Interviewer: The target is a thioredoxin-dependent peroxiredoxin from Actinomycetes: MLTTGSPAPQMVLEDTTGQTVRLSDYQGQHAVLVFFVRSTSCPVCAAHVRDLVDRADELAADDVLVLIAVPEDRETAAAWKAKRRIPFPVLTGRRESPHEMVGLGKKVFGSLQQSGSVLVDRQGIVRHAHGATMPTGSYDKKGIAAAIASLRTPA

The starting design is a 64-residue minibinder: SSFREALERLIREVPGEEADMLRLIYRKLERGELSDAQYAEAREVHEEFAREVRRMRRARRRRQ

In silico complex, binder last:
Amino acid sequence: MLTTGSPAPQMVLEDTTGQTVRLSDYQGQHAVLVFFVRSTSCPVCAAHVRDLVDRADELAADDVLVLIAVPEDRETAAAWKAKRRIPFPVLTGRRESPHEMVGLGKKVFGSLQQSGSVLVDRQGIVRHAHGATMPTGSYDKKGIAAAIASLRTPA
Amino acid sequence: SSFREALERLIREVPGEEADMLRLIYRKLERGELSDAQYAEAREVHEEFAREVRRMRRARRRRQ
């Protein structure tokens, strides 16, 4: 998993329309929370994303953009985004999954995709990184809130 | 207790998908089909799931 205080890796992803999304596109403008789900068929993951949707105005008030990363292909991601009415961009990888780019691996002999979250500040520095194998542990709500609060206070 | 016994206990405490993964580990362990690296990973996964179950139980008790 990524180390807080380190530069975020270059992430080149696609949104559900096929447009390229680079994490560096937000540098200088917004902090970015990337939430990595285990899969689009994971009900616990969908509930966590719904909680982020419910908090969207709070996050926007702190100038934090939310991106959702899924391990599936773009067609699957698009169907899921539409079905669940997710207003945030839903991102996929091309060759490498978004999860691999941040060190979220597959456990139990390739059977369980790890999930979690990364917060990157306006300078491109990792302020929060969290991973879990069990989806119930993937939404570190308190850690996210603390990291966002830290953005208001200079080091 | 042996790792096999620990797996049997945890399988009863986790949700269906996670229990299925622990059952997969259990079957491979019984058949001697785990490499040293896979065995080490299986132990780490078991410890993570056990910690999460304890965390969820503590949170549930506080909501009494």

Where do they meet?

Designer: Mostly on target loops carrying R38, the stretch from K107 to L112, and T133 and M134, plus the helix holding T136. The binder presents its second and third helices. The structures are models, so every effect on binding is a prediction too.

Interviewer: Explain briefly how K28R changes binding.

Designer: It leaves predicted binding about as is. Lysine and arginine both offer a long, positive side chain, and either rests against target F109 from helix 2. Binder M21 picks up target S111, but the starting design remains the incumbent.

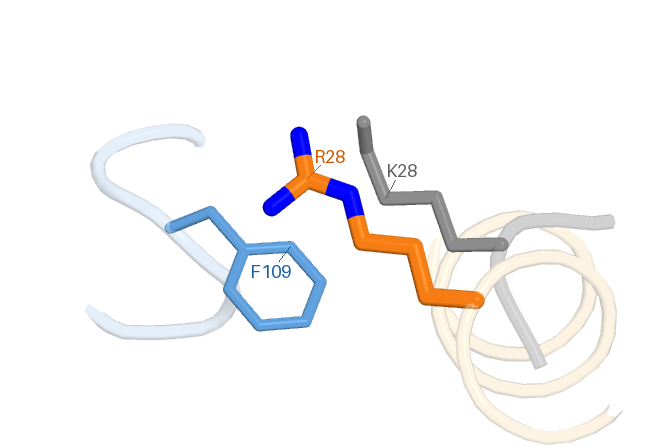
K28R beside target F109, with the old side chain gray, the new one orange and target residues blue. Each close-up shows one of several predicted models, with close polar atoms joined by dashes; the text follows the consensus of the predictions, so the two can differ.

Interviewer: Is E48R likely to strengthen binding?

Designer: No, it probably weakens it greatly. In helix 3, E48 hydrogen-bonds to both the side chain and backbone of target T133. Arginine is bulkier and cannot accept hydrogen bonds as glutamate does, which may be why no reliable complex emerges.

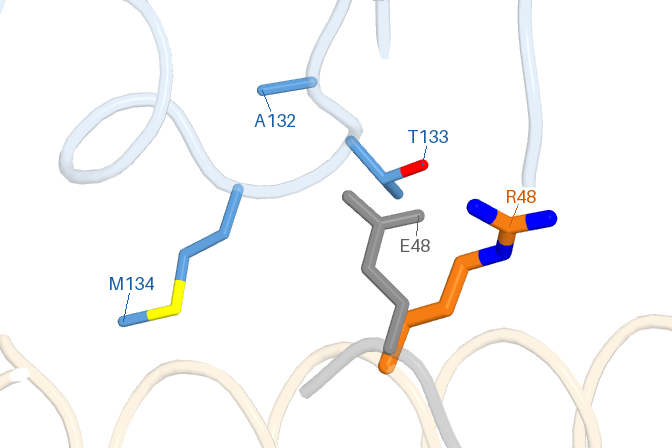
E48R with target A132, T133 and M134.

Interviewer: Evaluate the effect of M56L on affinity.

Designer: Predicted affinity increases, and this design becomes the incumbent. Both residues lie against target T136 from late in helix 3. Leucine is less flexible, but the contacts show no clear reason for the gain.

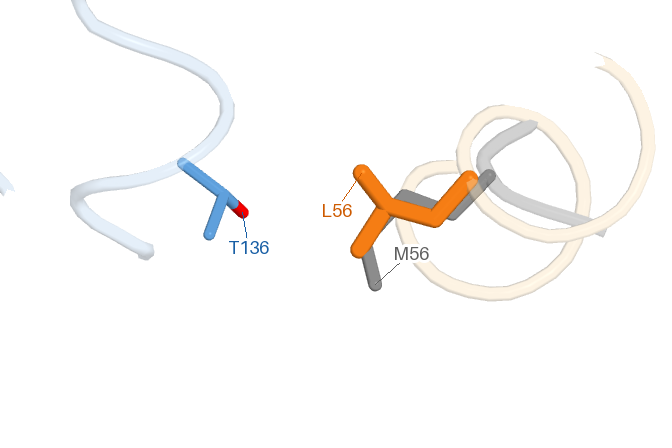
M56L beside target T136.

Interviewer: How does E41H change binding?

Designer: It severely erodes predicted binding. E41, in helix 3, leans on target K107 and hydrogen-bonds to the backbone of V108 and F109. A shorter, mostly neutral ring presumably cannot replace that carboxylate, and the model finds no convincing placement.

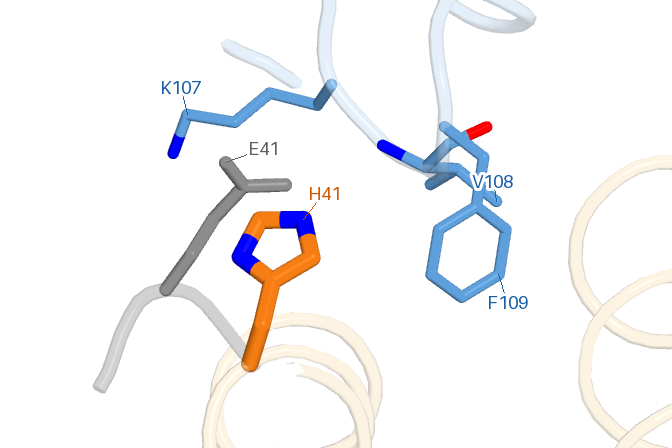
E41H with target K107, V108 and F109.

Interviewer: Is E48N likely to help?

Designer: No, it probably weakens binding. Asparagine only grazes target T133, losing glutamate's hydrogen bonds, and binder E41 lets go of the target F109 backbone. Being polar seems insufficient without glutamate's reach or charge.

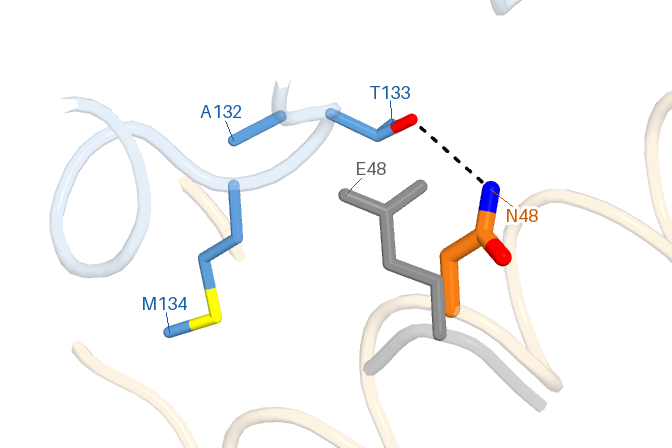
E48N with target A132, T133 and M134.

Interviewer: Evaluate E41M+L56F.

Designer: Computed affinity falls sharply, and the binding mode becomes uncertain. Methionine cannot reproduce E41's hydrogen bonds to the target backbone, while phenylalanine adds bulk where L56 meets target T136. Either could contribute.

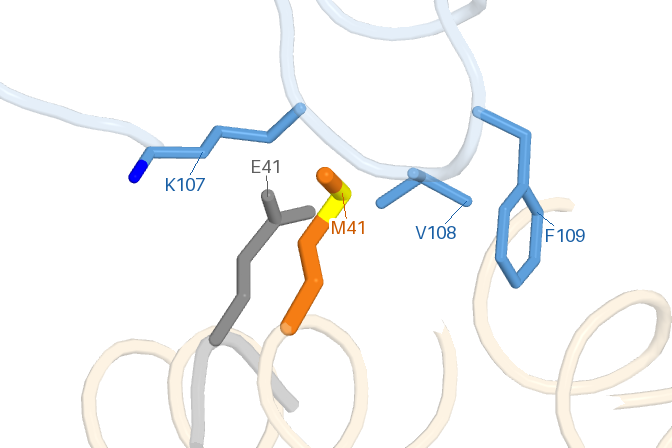
E41M with target K107, V108 and F109.

Interviewer: What does E18N+E41H do?

Designer: It badly erodes predicted binding, leaving no trustworthy complex. E18, in helix 2, forms a salt bridge with target R38 and touches M134; asparagine lacks the charge for that bridge. But E41H is very damaging alone, so this says little about position 18.

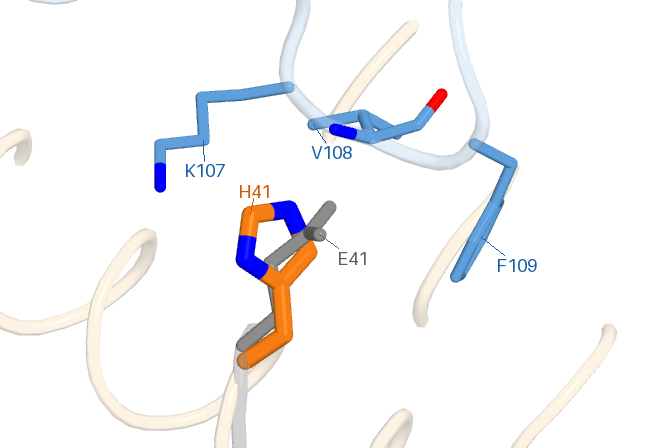
E41H with target K107, V108 and F109, the variant overlaid on the earlier design's pose.

Interviewer: Is M21Y likely to strengthen binding?

Designer: Yes, likely, and it becomes the incumbent. In helix 2, methionine touches target V108 and L112. Tyrosine keeps both, adds S111 and R38, and hydrogen-bonds to R38, while binder L24 reaches target V108. The broader coverage apparently outweighs the loss of binder V14's contact with M134, E17's salt bridge to R38 and E41's bond to F109.

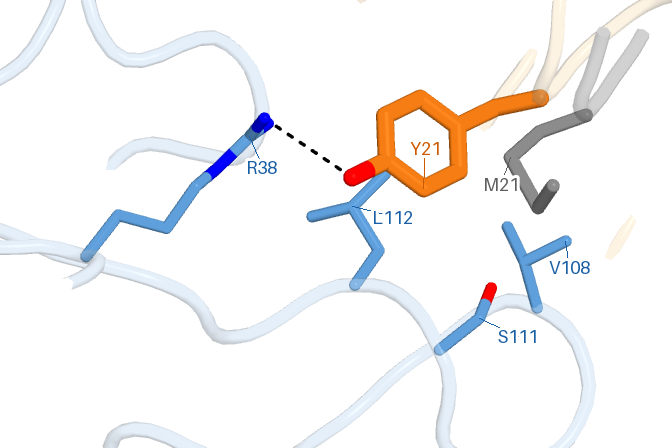
M21Y with target R38, V108, S111 and L112.

Interviewer: Evaluate G16I+A40R.

Designer: There is no discernible effect on predicted affinity. These positions, in helices 2 and 3, make no lasting target contact before or after. Elsewhere, small gains and losses accompany them, including the return of binder E17's salt bridge. The incumbent stays.

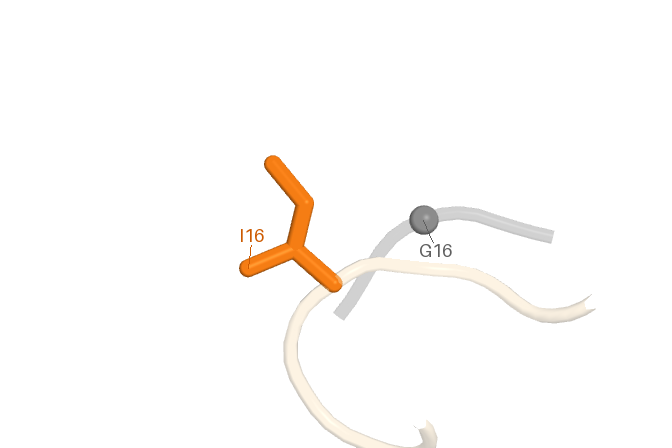
G16I, with no target residue near enough to draw.

Interviewer: How does Y21F change binding?

Designer: It leaves modelled binding much as is. Phenylalanine gives up the hydrogen bond to target R38 and the V108 contact, yet still lies against R38, S111 and L112. That suggests the ring matters more than the hydroxyl. The incumbent keeps tyrosine.

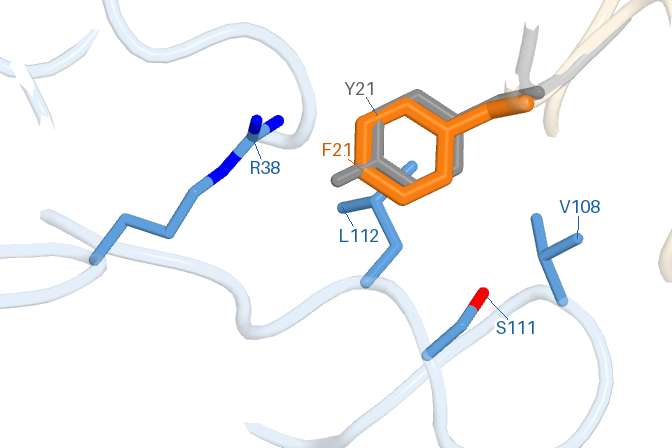
Y21F with target R38, V108, S111 and L112.

Interviewer: Is E48L+E52R likely to strengthen it?

Designer: No, it probably weakens it drastically, with no dependable pose. Leucine cannot make E48's hydrogen bond to target T133. One helical turn along, E52 touches target M134 and hydrogen-bonds to T136 and the G137 backbone, a role arginine seems ill suited to. Their separate costs are unknown.

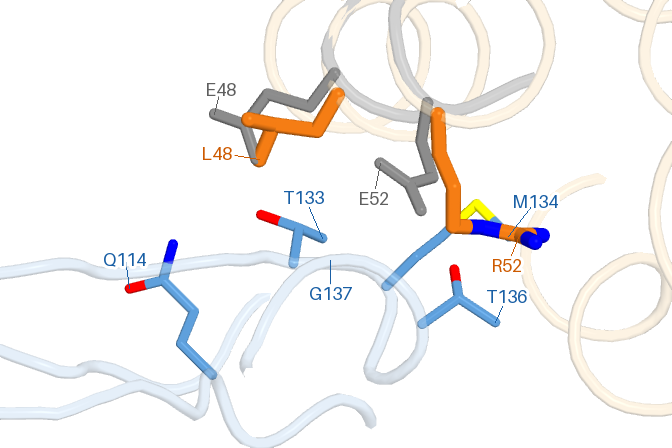
E48L+E52R with target Q114, T133, M134, T136 and G137, the variant overlaid on the earlier design's pose.

Interviewer: Evaluate Y21K.

Designer: Predicted affinity decreases steeply. Lysine removes the ring's packing and puts a positive charge near target R38, probably causing repulsion. The interface rearranges: binder L24 and V45 lose their hold on the target's V108 and F109 patch, while binder L10 and L22 meet M134.

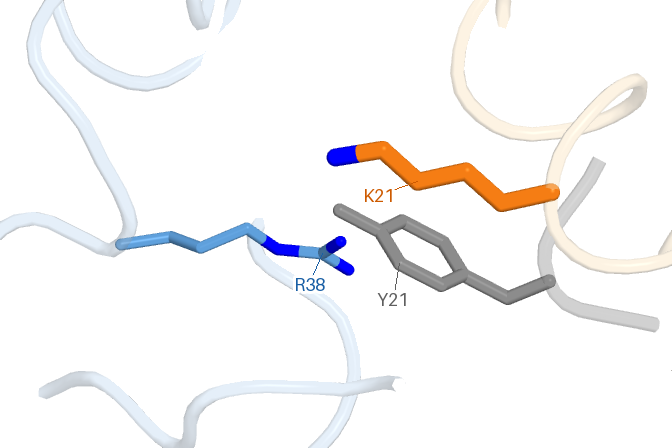
Y21K beside target R38, the old binder overlaid on the new pose.

Interviewer: What does D20P+K28R do?

Designer: It boosts predicted binding, giving a new incumbent. Neither aspartate nor proline at position 20, early in helix 2, holds a target contact, and arginine rests on target F109 as lysine does. The contacts don't explain the gain, though K28R's earlier neutrality hints at the proline.

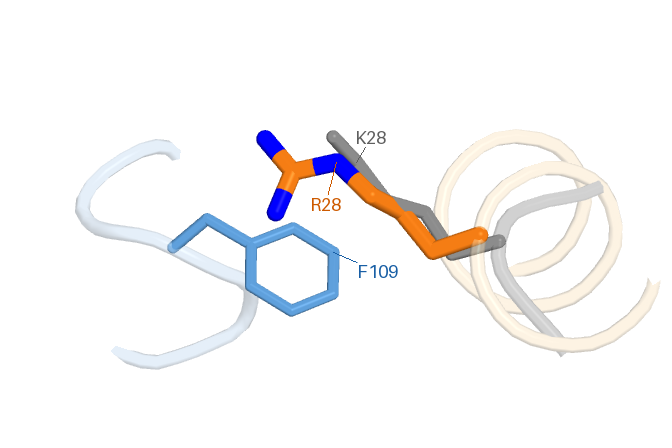
K28R beside target F109.

Interviewer: Is reverting with R28K likely to strengthen binding?

Designer: No, it is probably neutral. The contact with target F109 persists, and binder E44 gains a salt bridge to target K107. Since this design retains P20, proline looks responsible for the preceding gain, perhaps by shaping the helix. The incumbent keeps R28.

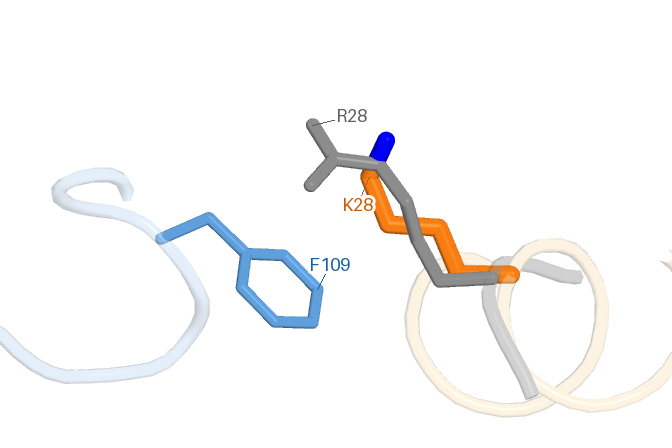
R28K beside target F109.

Interviewer: Evaluate R28P+E41M.

Designer: Computed affinity drops heavily, with no credible placement. Proline removes the long side chain on target F109 and may distort helix 2, while methionine forfeits E41's bond to the target V108 backbone. Every design lacking E41 fares badly, but proline's share cannot be separated.

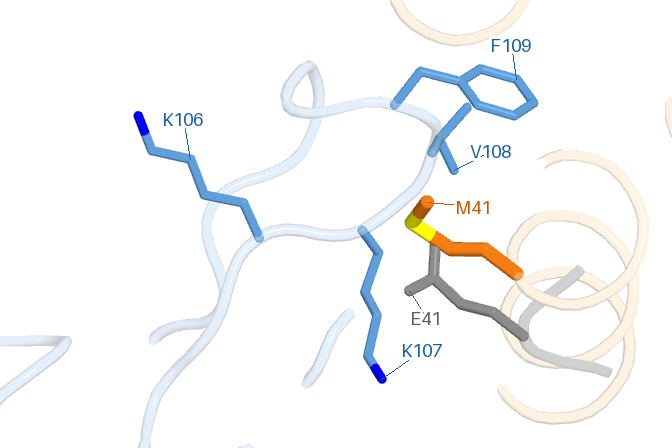
E41M with target K106, K107, V108 and F109.

Interviewer: How does L56M change binding?

Designer: It leaves predicted binding about as is, with either residue against target T136. Leucine stays, but its earlier advantage does not show here, so that preference may be small or depend on the surrounding sequence.

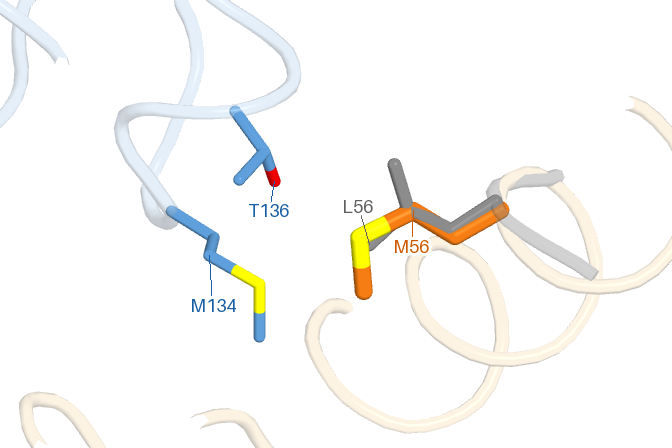
L56M with target M134 and T136.

Interviewer: Is Y21D likely to help?

Designer: No, it probably weakens binding greatly. Aspartate forms a salt bridge with target R38 and still touches L112, but loses V108 and S111; binder L24 also leaves V108. Binder E44 pairs with target K107, to little avail. With both charges faring badly at position 21, lost aromatic packing is the likeliest shared cause.

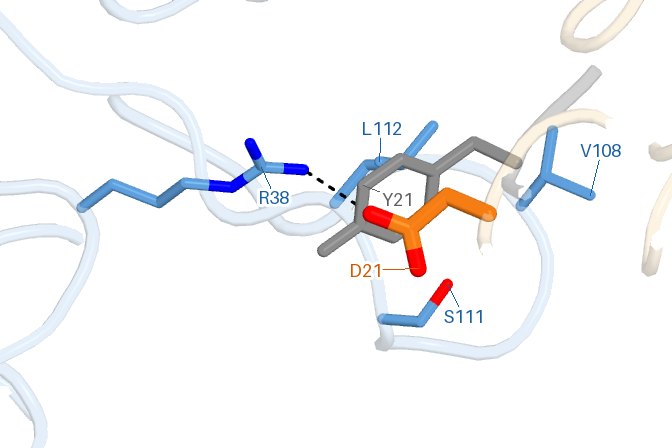
Y21D with target R38, V108, S111 and L112.

Interviewer: Evaluate S2A.

Designer: Predicted affinity shows no discernible change. Neither residue at this loop position near the binder's N-terminus engages the target. The salt bridge from binder E44 to target K107 appears again without evident benefit, and the incumbent stands.

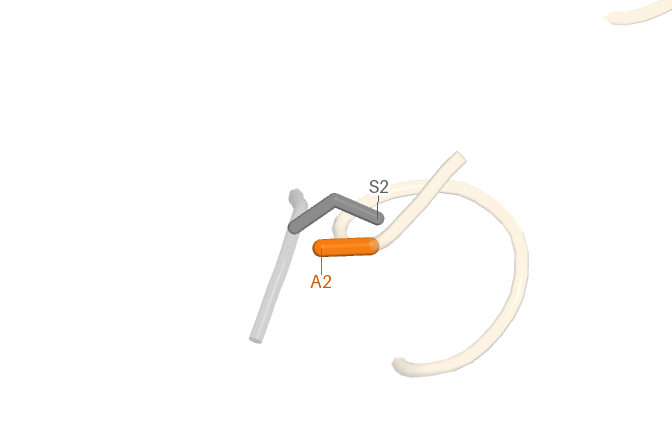
S2A, with no target residue near enough to draw.

Interviewer: Which design is best overall?

Designer: The one carrying D20P+M21Y+K28R+M56L: SSFREALERLIREVPGEEAPYLRLIYRRLERGELSDAQYAEAREVHEEFAREVRRLRRARRRRQ

It is predicted to bind far better than the starting design, and its interface is modelled with confidence.

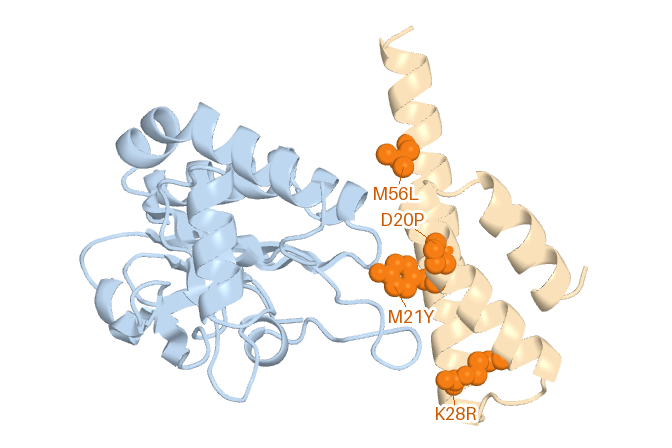
The final complex, with the target pale blue, the binder pale orange and side chains that differ from the start as orange spheres.

Interviewer: What does this target want from a binder?

Designer: The predictions favor a hydrophobic center with precisely placed glutamates around it. Binder position 21 wants an aromatic ring, tyrosine or phenylalanine, against target R38, S111 and L112. Binder L24, I25, L34 and V45 cover target V108 and F109, and F49 meets L112, T133 and M134, although none of those binder positions is varied here.

Glutamate is favored at 41, for the target V108 backbone, and at 48, for target T133. Binder E18 pairs with target R38 and E52 bonds to T136 and G137, but the case for these two is weaker because neither is changed alone. Lysine or arginine suits position 28, leucine or methionine suits 56, and proline appears helpful at 20, away from direct contact.

The predictions argue against charge at 21, against replacing E41 or E48, and against trading good packing for a salt bridge.